A lone tryptophan lies on a strand at the edge of the binding site, in company with methionines, phenylalanines and lysines. The target is a DUF427 domain-containing protein from Methanosarcinaceae, and the binder is a helical minibinder of 89 residues. Nothing here was measured: every structure and every effect on binding is a computational prediction.

Target sequence: MVIMAWYIKWNGALLGKSKKFFMIDGGKYFAPETLNMEYFKDNGNQTSSPKGKLNYYDIVVNGKVNKDAAWYYSEPTEEAIKAINSDFTNYVAFGKGVDLSIYP

Starting binder: SLEEKERELERLAREFEELRRKVERKDKSEEVRDGIKALKSLIYSPDPEMLLNQFKQVENYYKQKGWDKDPKKRRLLEIVKRHVEVAEQ

Computed backbone of the complex, before any changes:
Amino acid sequence: MVIMAWYIKWNGALLGKSKKFFMIDGGKYFAPETLNMEYFKDNGNQTSSPKGKLNYYDIVVNGKVNKDAAWYYSEPTEEAIKAINSDFTNYVAFGKGVDLSIYP
Amino acid sequence: SLEEKERELERLAREFEELRRKVERKDKSEEVRDGIKALKSLIYSPDPEMLLNQFKQVENYYKQKGWDKDPKKRRLLEIVKRHVEVAEQ
Repeated sequence: MVIMAWYIKWNGALLGKSKKFFMIDGGKYFAPETLNMEYFKDNGNQTSSPKGKLNYYDIVVNGKVNKDAAWYYSEPTEEAIKAINSDFTNYVAFGKGVDLSIYP
Repeated sequence: SLEEKERELERLAREFEELRRKVERKDKSEEVRDGIKALKSLIYSPDPEMLLNQFKQVENYYKQKGWDKDPKKRRLLEIVKRHVEVAEQ
């Protein structure tokens, strides 16, 4: 059986291969256990949002740094969890040139 | 039967791909293409524990963007909905 998954790539590295995601406000948020967390550095940046505290990772590959290239909710609100019907705590979304492709 | 279920899922996947190509030929928006990729992921590589939630979340986003008001984009959503229904039988 051929199983399709989302492949998450940046700067020649596979950051994750995942089909465990939630879709929140048009963005895909992936389960952290499906990601290669060795490339992720929690940089301590934090912002507030109606869905809770938003935290950021830098992505580091071969000495190159993509600052604030991934983010997650560390403490989502009860209202947001109910509205999305999913506990998306610590699920990770990507931006800033990170490639999301579905393969095969 | 299981054979009938598999044949229906294959038929729906073929219909989806034919229509997707027509839609993407005429609409070059990256946002639309990303939405269609999300629909495609529910046909070809669903997570069985999350499938119903994933479909609901993708459907809500799709409708929020108004894409269900275009007949071909609406049909893409409907094909995936039927595929999810058959897969869950």

The binder's second helix lies against the target's Met4, Trp6 and Met23. Its third helix runs along the target segment from Lys19 to Gly26 and reaches across to Ile84, Asn85 and Ser86. Each trial applies one or more swaps to the template, meaning the best design so far, and is compared with it. Swaps always refer to binder positions.

What happens when K37S, K40L and D47E are made together? On the second helix, Lys37 rests on the target's Trp6 and Lys40 grazes its Met4, while Asp47, in the following loop, just reaches the target's Lys19 and Lys20. Predicted affinity rises sharply, and this design becomes the template.

Ser37 still meets Trp6, Leu40 packs against Met4, and Glu47 lies along Lys20. The binder's Tyr44 gains contact with the target's Val2, and Pro46 with Ile3 and Lys19, although Ser45 lets go of Met4 and Met50 of Phe21. Leucine plausibly suits a methionine neighbour better than lysine does, but the credit cannot be divided among the three swaps.

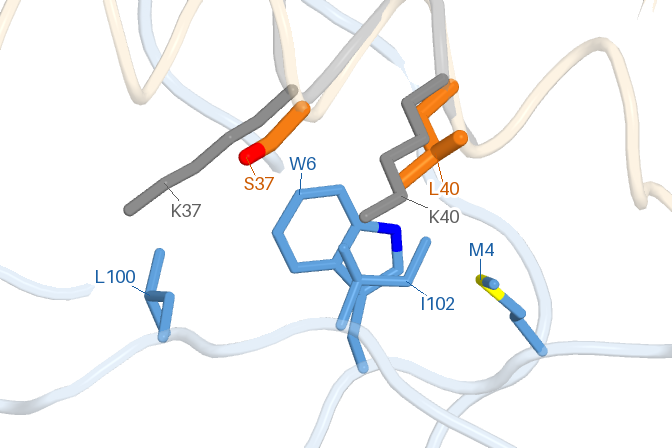
K37S and K40L, with old side chains in gray, new ones in orange, and the target's Met4, Trp6, Leu100 and Ile102 in blue. Throughout, dashed lines are the polar contacts of just the one model drawn; some don't hold up in repeat predictions, and the text doesn't count them.

How does Y61A fare? Tyr61, on the third helix, lies over the target's Met23 and Gly26. The variant scores far below the template and has no reliable docked structure. A methyl group probably cannot cover the surface that the broad ring did.

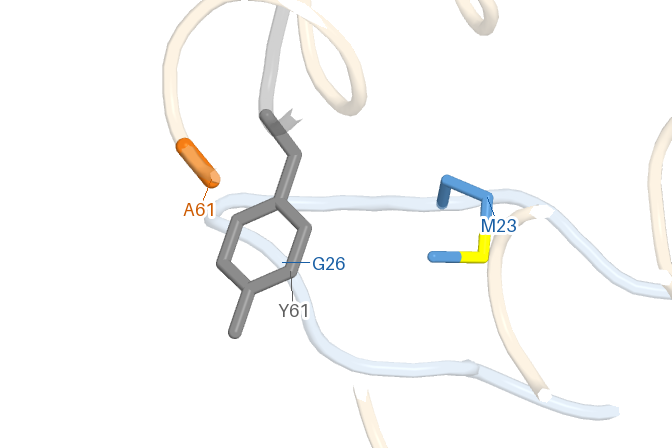
Y61A beside the target's Met23 and Gly26.

What does Q54Y do? Gln54, also on the third helix, hydrogen-bonds to the backbone of the target's Phe21. The modelled interaction gets much weaker, and the binder's placement becomes uncertain. Tyrosine is bulkier, and its hydroxyl is unlikely to land where the glutamine amide met the backbone.

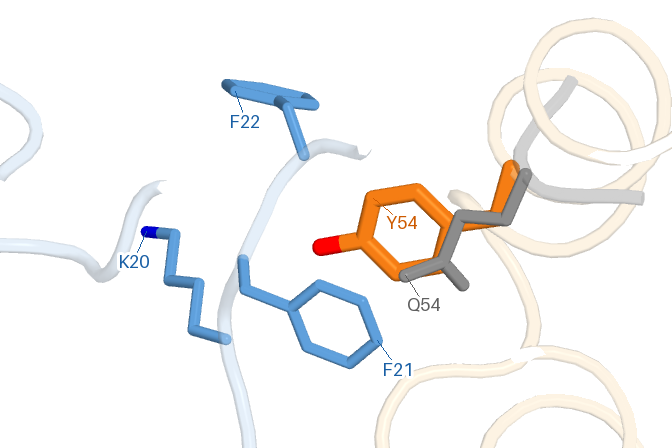
Q54Y with the target's Lys20, Phe21 and Phe22.

And A38G, on the second helix? Ala38 brushes the target's Trp6, Phe21, Met23 and Lys28. The swap is expected to hurt badly, and it yields no trustworthy complex. Such light contacts hardly explain the loss, though the methyl may fill a small gap and glycine tends to loosen helices.

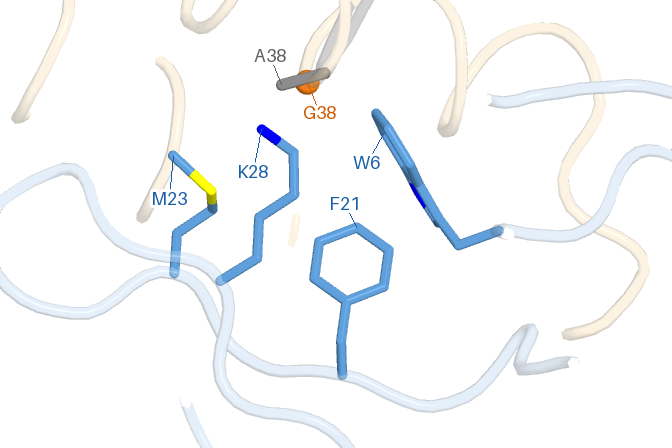
A38G among the target's Trp6, Phe21, Met23 and Lys28.

What follows from D34S? Asp34, on the second helix, hydrogen-bonds to the target's Lys28 through its own backbone. Predicted affinity increases, and the swap joins the template. Ser34 keeps that bond and adds another from its side chain. An acid might look like the natural partner for lysine, but here the short hydroxyl seems better placed.

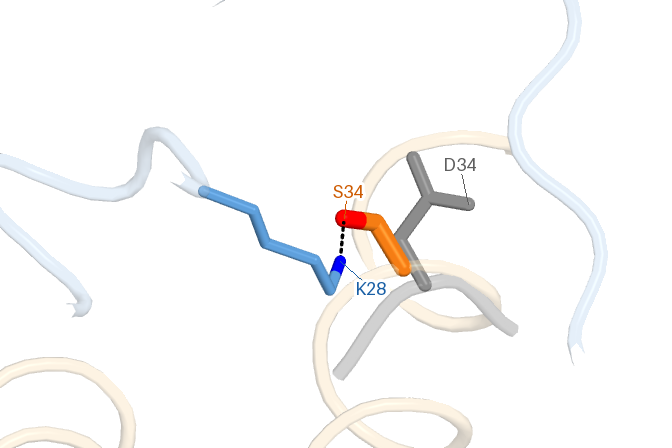
D34S next to the target's Lys28.

How do E47T, V58L and Y61F behave as a set? Glu47 now only skims the target's Lys20, Val58 on the third helix packs against Phe21 and Met23, and Tyr61 covers Met23, Asp25 and Gly26. Predicted affinity falls steeply, with no dependable binding geometry. The lost charge, the larger leucine or the missing hydroxyl could each contribute, and this trial cannot separate them.

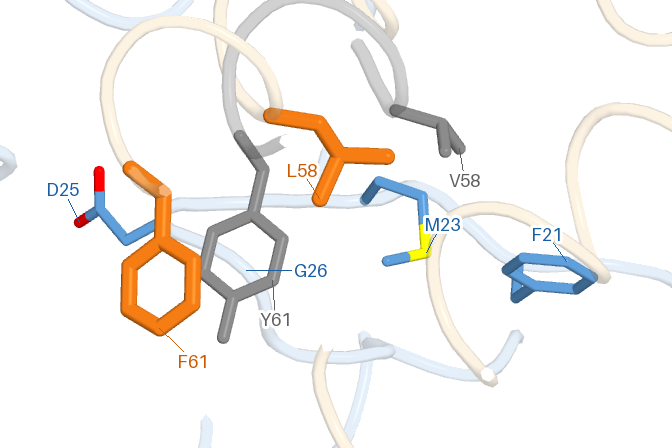
Y61F and V58L with the target's Phe21, Met23, Asp25 and Gly26.

What about V58S by itself? Val58 sits against the nonpolar side chains of the target's Phe21 and Met23. The modelled interaction becomes far weaker, and no convincing docking emerges. Serine is smaller and polar, so it probably leaves this greasy patch poorly covered.

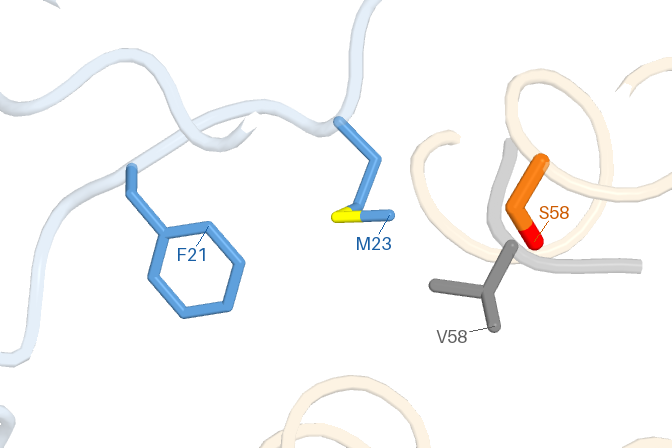
V58S facing the target's Phe21 and Met23.

Does S37A make a difference? Ser37 lies against the ring of the target's Trp6. Predicted affinity is essentially unchanged, and the template keeps its serine. Ala37 touches Trp6 too, while the neighbouring Ala38 loses contact with the target's Phe21. The hydroxyl appears dispensable, since either small residue serves.

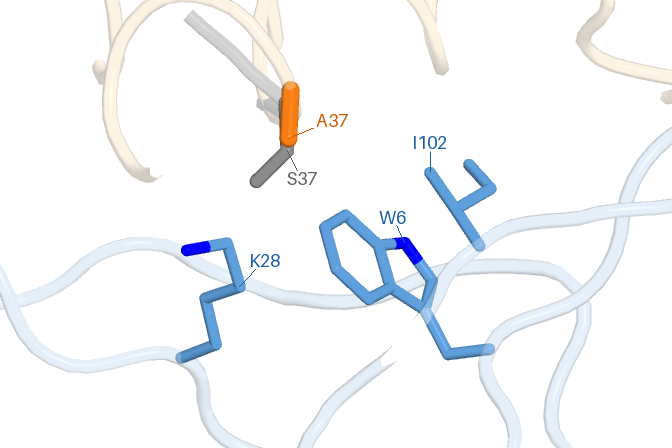
S37A near the target's Trp6, Lys28 and Ile102.

What comes of combining E47D, M50F and N53D? Glu47 lightly touches the target's Lys20. On the third helix, Met50 packs against Lys20 and Phe22, while Asn53 lies against Asn85 and hydrogen-bonds to its backbone, its side chain and Ser86. The design scores well below the template, a large loss, and cannot be placed with confidence. A rigid ring may fit worse than flexible methionine, and aspartate lacks asparagine's hydrogen-bond donor, but no single swap can be blamed.

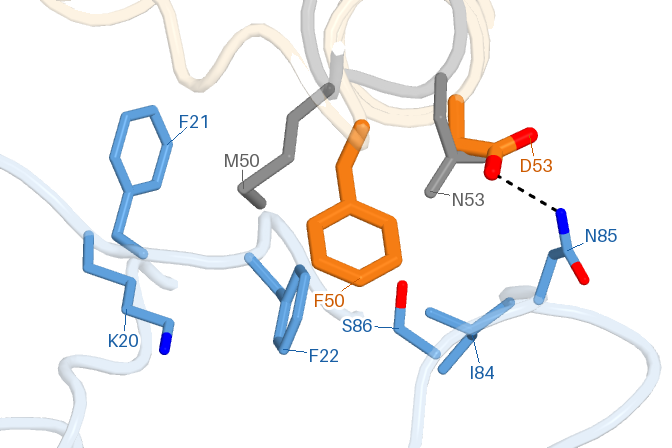
N53D and M50F with the target's Lys20 to Phe22 and Ile84 to Ser86.

Where do A38R, Q54E and Q57R lead? Ala38 touches the target's Phe21, and Gln54 bonds to that residue's backbone. Gln57, on the third helix, bonds to the backbones of the target's Met23 and Ile84 and to Ser86. Predicted affinity decreases greatly, and the arrangement of the complex is left unresolved. Three charges arrive at closely fitted positions, so crowding and lost hydrogen bonds are both plausible causes.

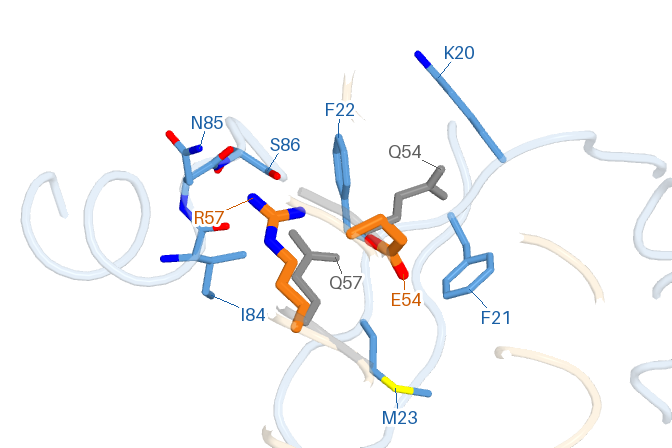
Q57R and Q54E laid onto the template's pose, with the target's Lys20 to Met23 and Ile84 to Ser86.

What does Q57L do alone? Gln57 links two stretches of the target, bonding to the Met23 backbone on one side and to the Ile84 backbone and Ser86 on the other. The swap is expected to hurt severely. Leu57 packs against Ile84 but makes none of those bonds, and the binder's Ala38 and Val58 both lose touch with Phe21. Nonpolar packing appears to be a poor substitute for this polar bridge.

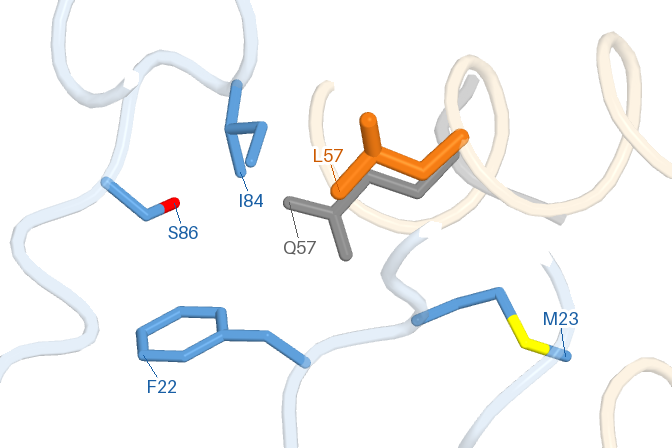
Q57L between the target's Phe22, Met23, Ile84 and Ser86.

How does the loop respond to P46D? Pro46 rests against the target's Ile3 and Lys19. The modelled interaction gets stronger, and Asp46 is carried forward. It keeps both contacts and adds a salt bridge to Lys19, the likeliest source of the gain. Elsewhere, Glu47 picks up packing with the target's Lys19, Gln54 with Phe21, and Gln57 with Met23. Ala38 and Val58 slip away from Phe21, and Asn53 loses its bond to Ser86.

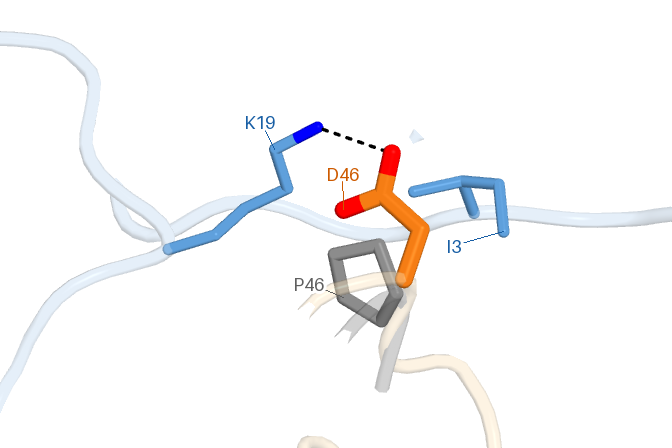
P46D with the target's Ile3 and Lys19.

What is the effect of L19V? The binder's Leu19 belongs to the first helix and has no lasting contact with the target. The variant scores about level with the template, which stays as it is. Valine makes no lasting contact either, as expected for a position away from the interface.

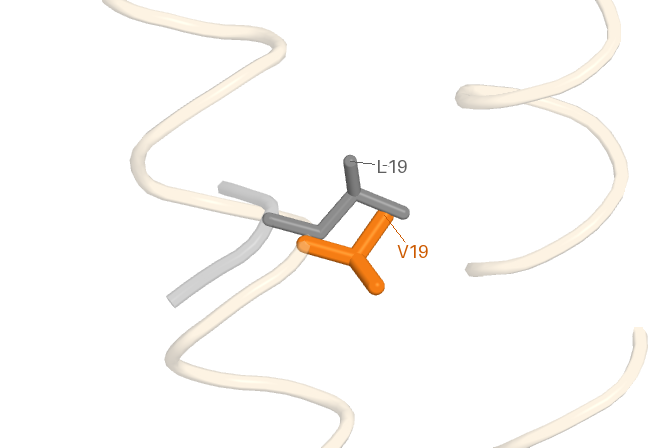
L19V, with no target residue close enough to be drawn.

And P48Y? Pro48, at the start of the third helix, also has no regular partner on the target. Predicted affinity rises, and Tyr48 enters the template. The ring only brushes the target's Met1, and Asp46 loses its packing against Lys19 while keeping the salt bridge. These contacts do not explain the gain well, though removing proline may let the adjoining loop settle differently.

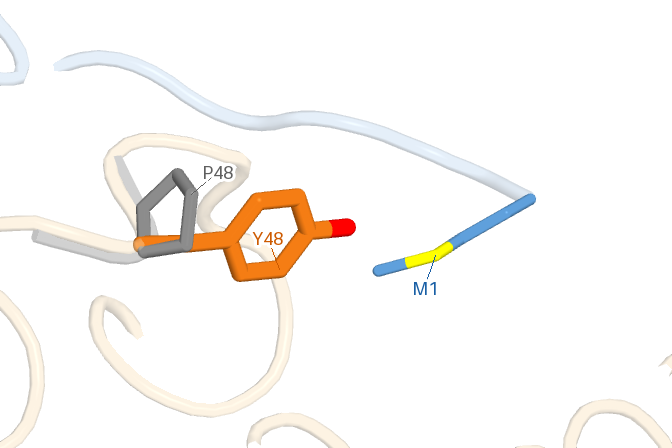
P48Y near the target's Met1.

What happens with Y44I, Q54Y and Q57W together? Tyr44, on the second helix, packs against the target's Val2 and Met4 and shares a backbone-to-backbone hydrogen bond with Met4. Gln54 bonds to the Lys19 and Phe21 backbones and leans on Phe21, while Gln57 makes its polar bridge and packs against Phe22 and Met23. The modelled interaction weakens drastically, and no credible complex results. Q54Y was already damaging alone in an earlier template, so the other two swaps cannot be judged here.

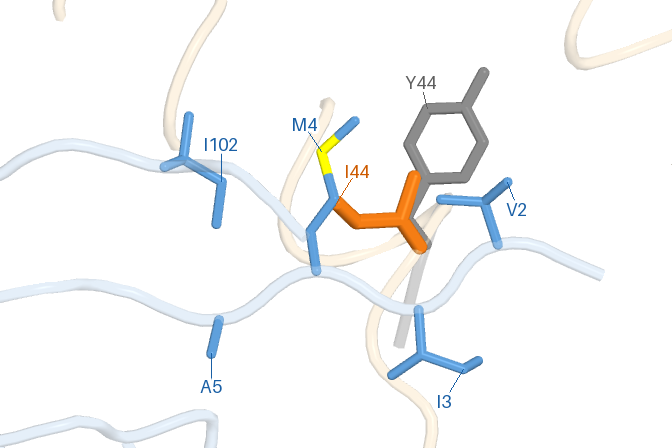
Y44I laid onto the template's pose, with the target's Val2 to Ala5 and Ile102.

How does Q54L compare? Gln54 touches the target's Phe21 and hydrogen-bonds to the backbone at both Lys19 and Phe21. Predicted affinity falls a long way, and the docking is again uncertain. Leucine is close to glutamine in size but has no polar group. Taken with the tyrosine result, this suggests that the position depends on a well-placed amide.

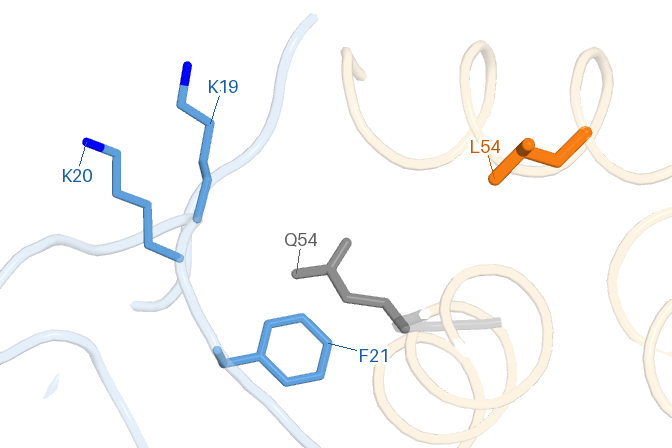
Q54L laid onto the template's pose, with the target's Lys19, Lys20 and Phe21.

What does Y61Q bring? Tyr61 still lies across the target's Met23 and Gly26. The design scores far below the template, without a settled binding mode. Glutamine reaches further than alanine, yet both fare badly, which points to a need for a broad, flat ring. Phenylalanine appeared only alongside other swaps, so the role of the hydroxyl remains open.

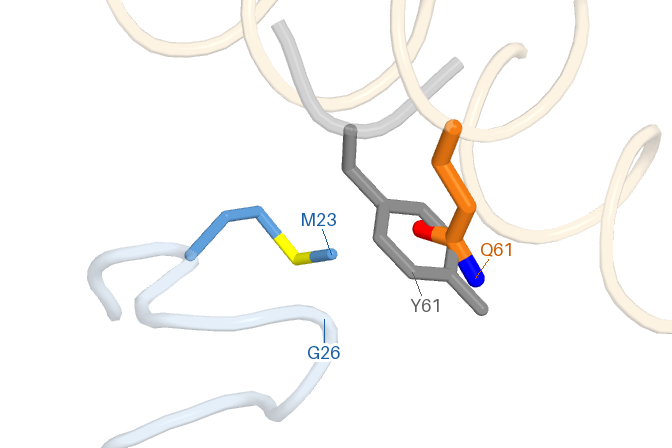
Y61Q over the target's Met23 and Gly26.

What is the result of L40V? Leu40 packs against the target's Met4. Predicted affinity decreases sharply, and the binder has no well-defined position on the target. Valine may be too short to reach the methionine, and its branching close to the backbone is less favourable in a helix.

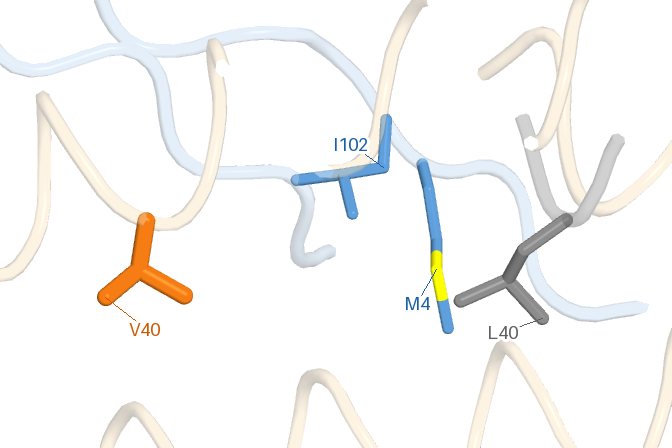
L40V laid onto the template's pose, with the target's Met4 and Ile102.

The best design overall is the template formed by P48Y, carrying D34S, K37S, K40L, P46D, D47E and P48Y. It scores far above the starting binder, and its interface is predicted with confidence.

Final binder: SLEEKERELERLAREFEELRRKVERKDKSEEVRSGISALLSLIYSDEYEMLLNQFKQVENYYKQKGWDKDPKKRRLLEIVKRHVEVAEQ

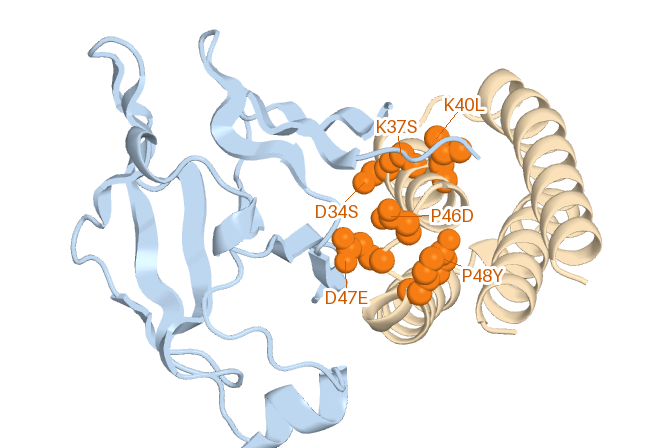
The whole final complex, with the target in pale blue, the binder in pale orange, and side chains that differ from the start as orange spheres.

For this target, the predictions favor a polar centre flanked by well-fitted nonpolar contacts. On the binder's third helix, they favor glutamines at 54 and 57, whose amides bond to the target backbone at Lys19, Phe21, Met23 and Ile84. Beside them, Val58 and the ring of Tyr61 cover the target's Met23. The binder's Met50, Asn53 and Tyr44 also contribute contacts, though none was changed alone.

On the second helix, the predictions favor leucine at 40 against the target's Met4, alanine at 38, serine or alanine at 37 beside Trp6, and serine at 34 for Lys28. In the loop, they favor aspartate at 46 to pair with the target's Lys19, with Glu47 alongside as part of a gain it shares with other swaps. Tyrosine at 48 is expected to help for less clear reasons. What they disfavor is trading either central glutamine for a hydrophobic residue, removing the ring at 61, putting serine at 58, or trimming the side chains at 38 and 40.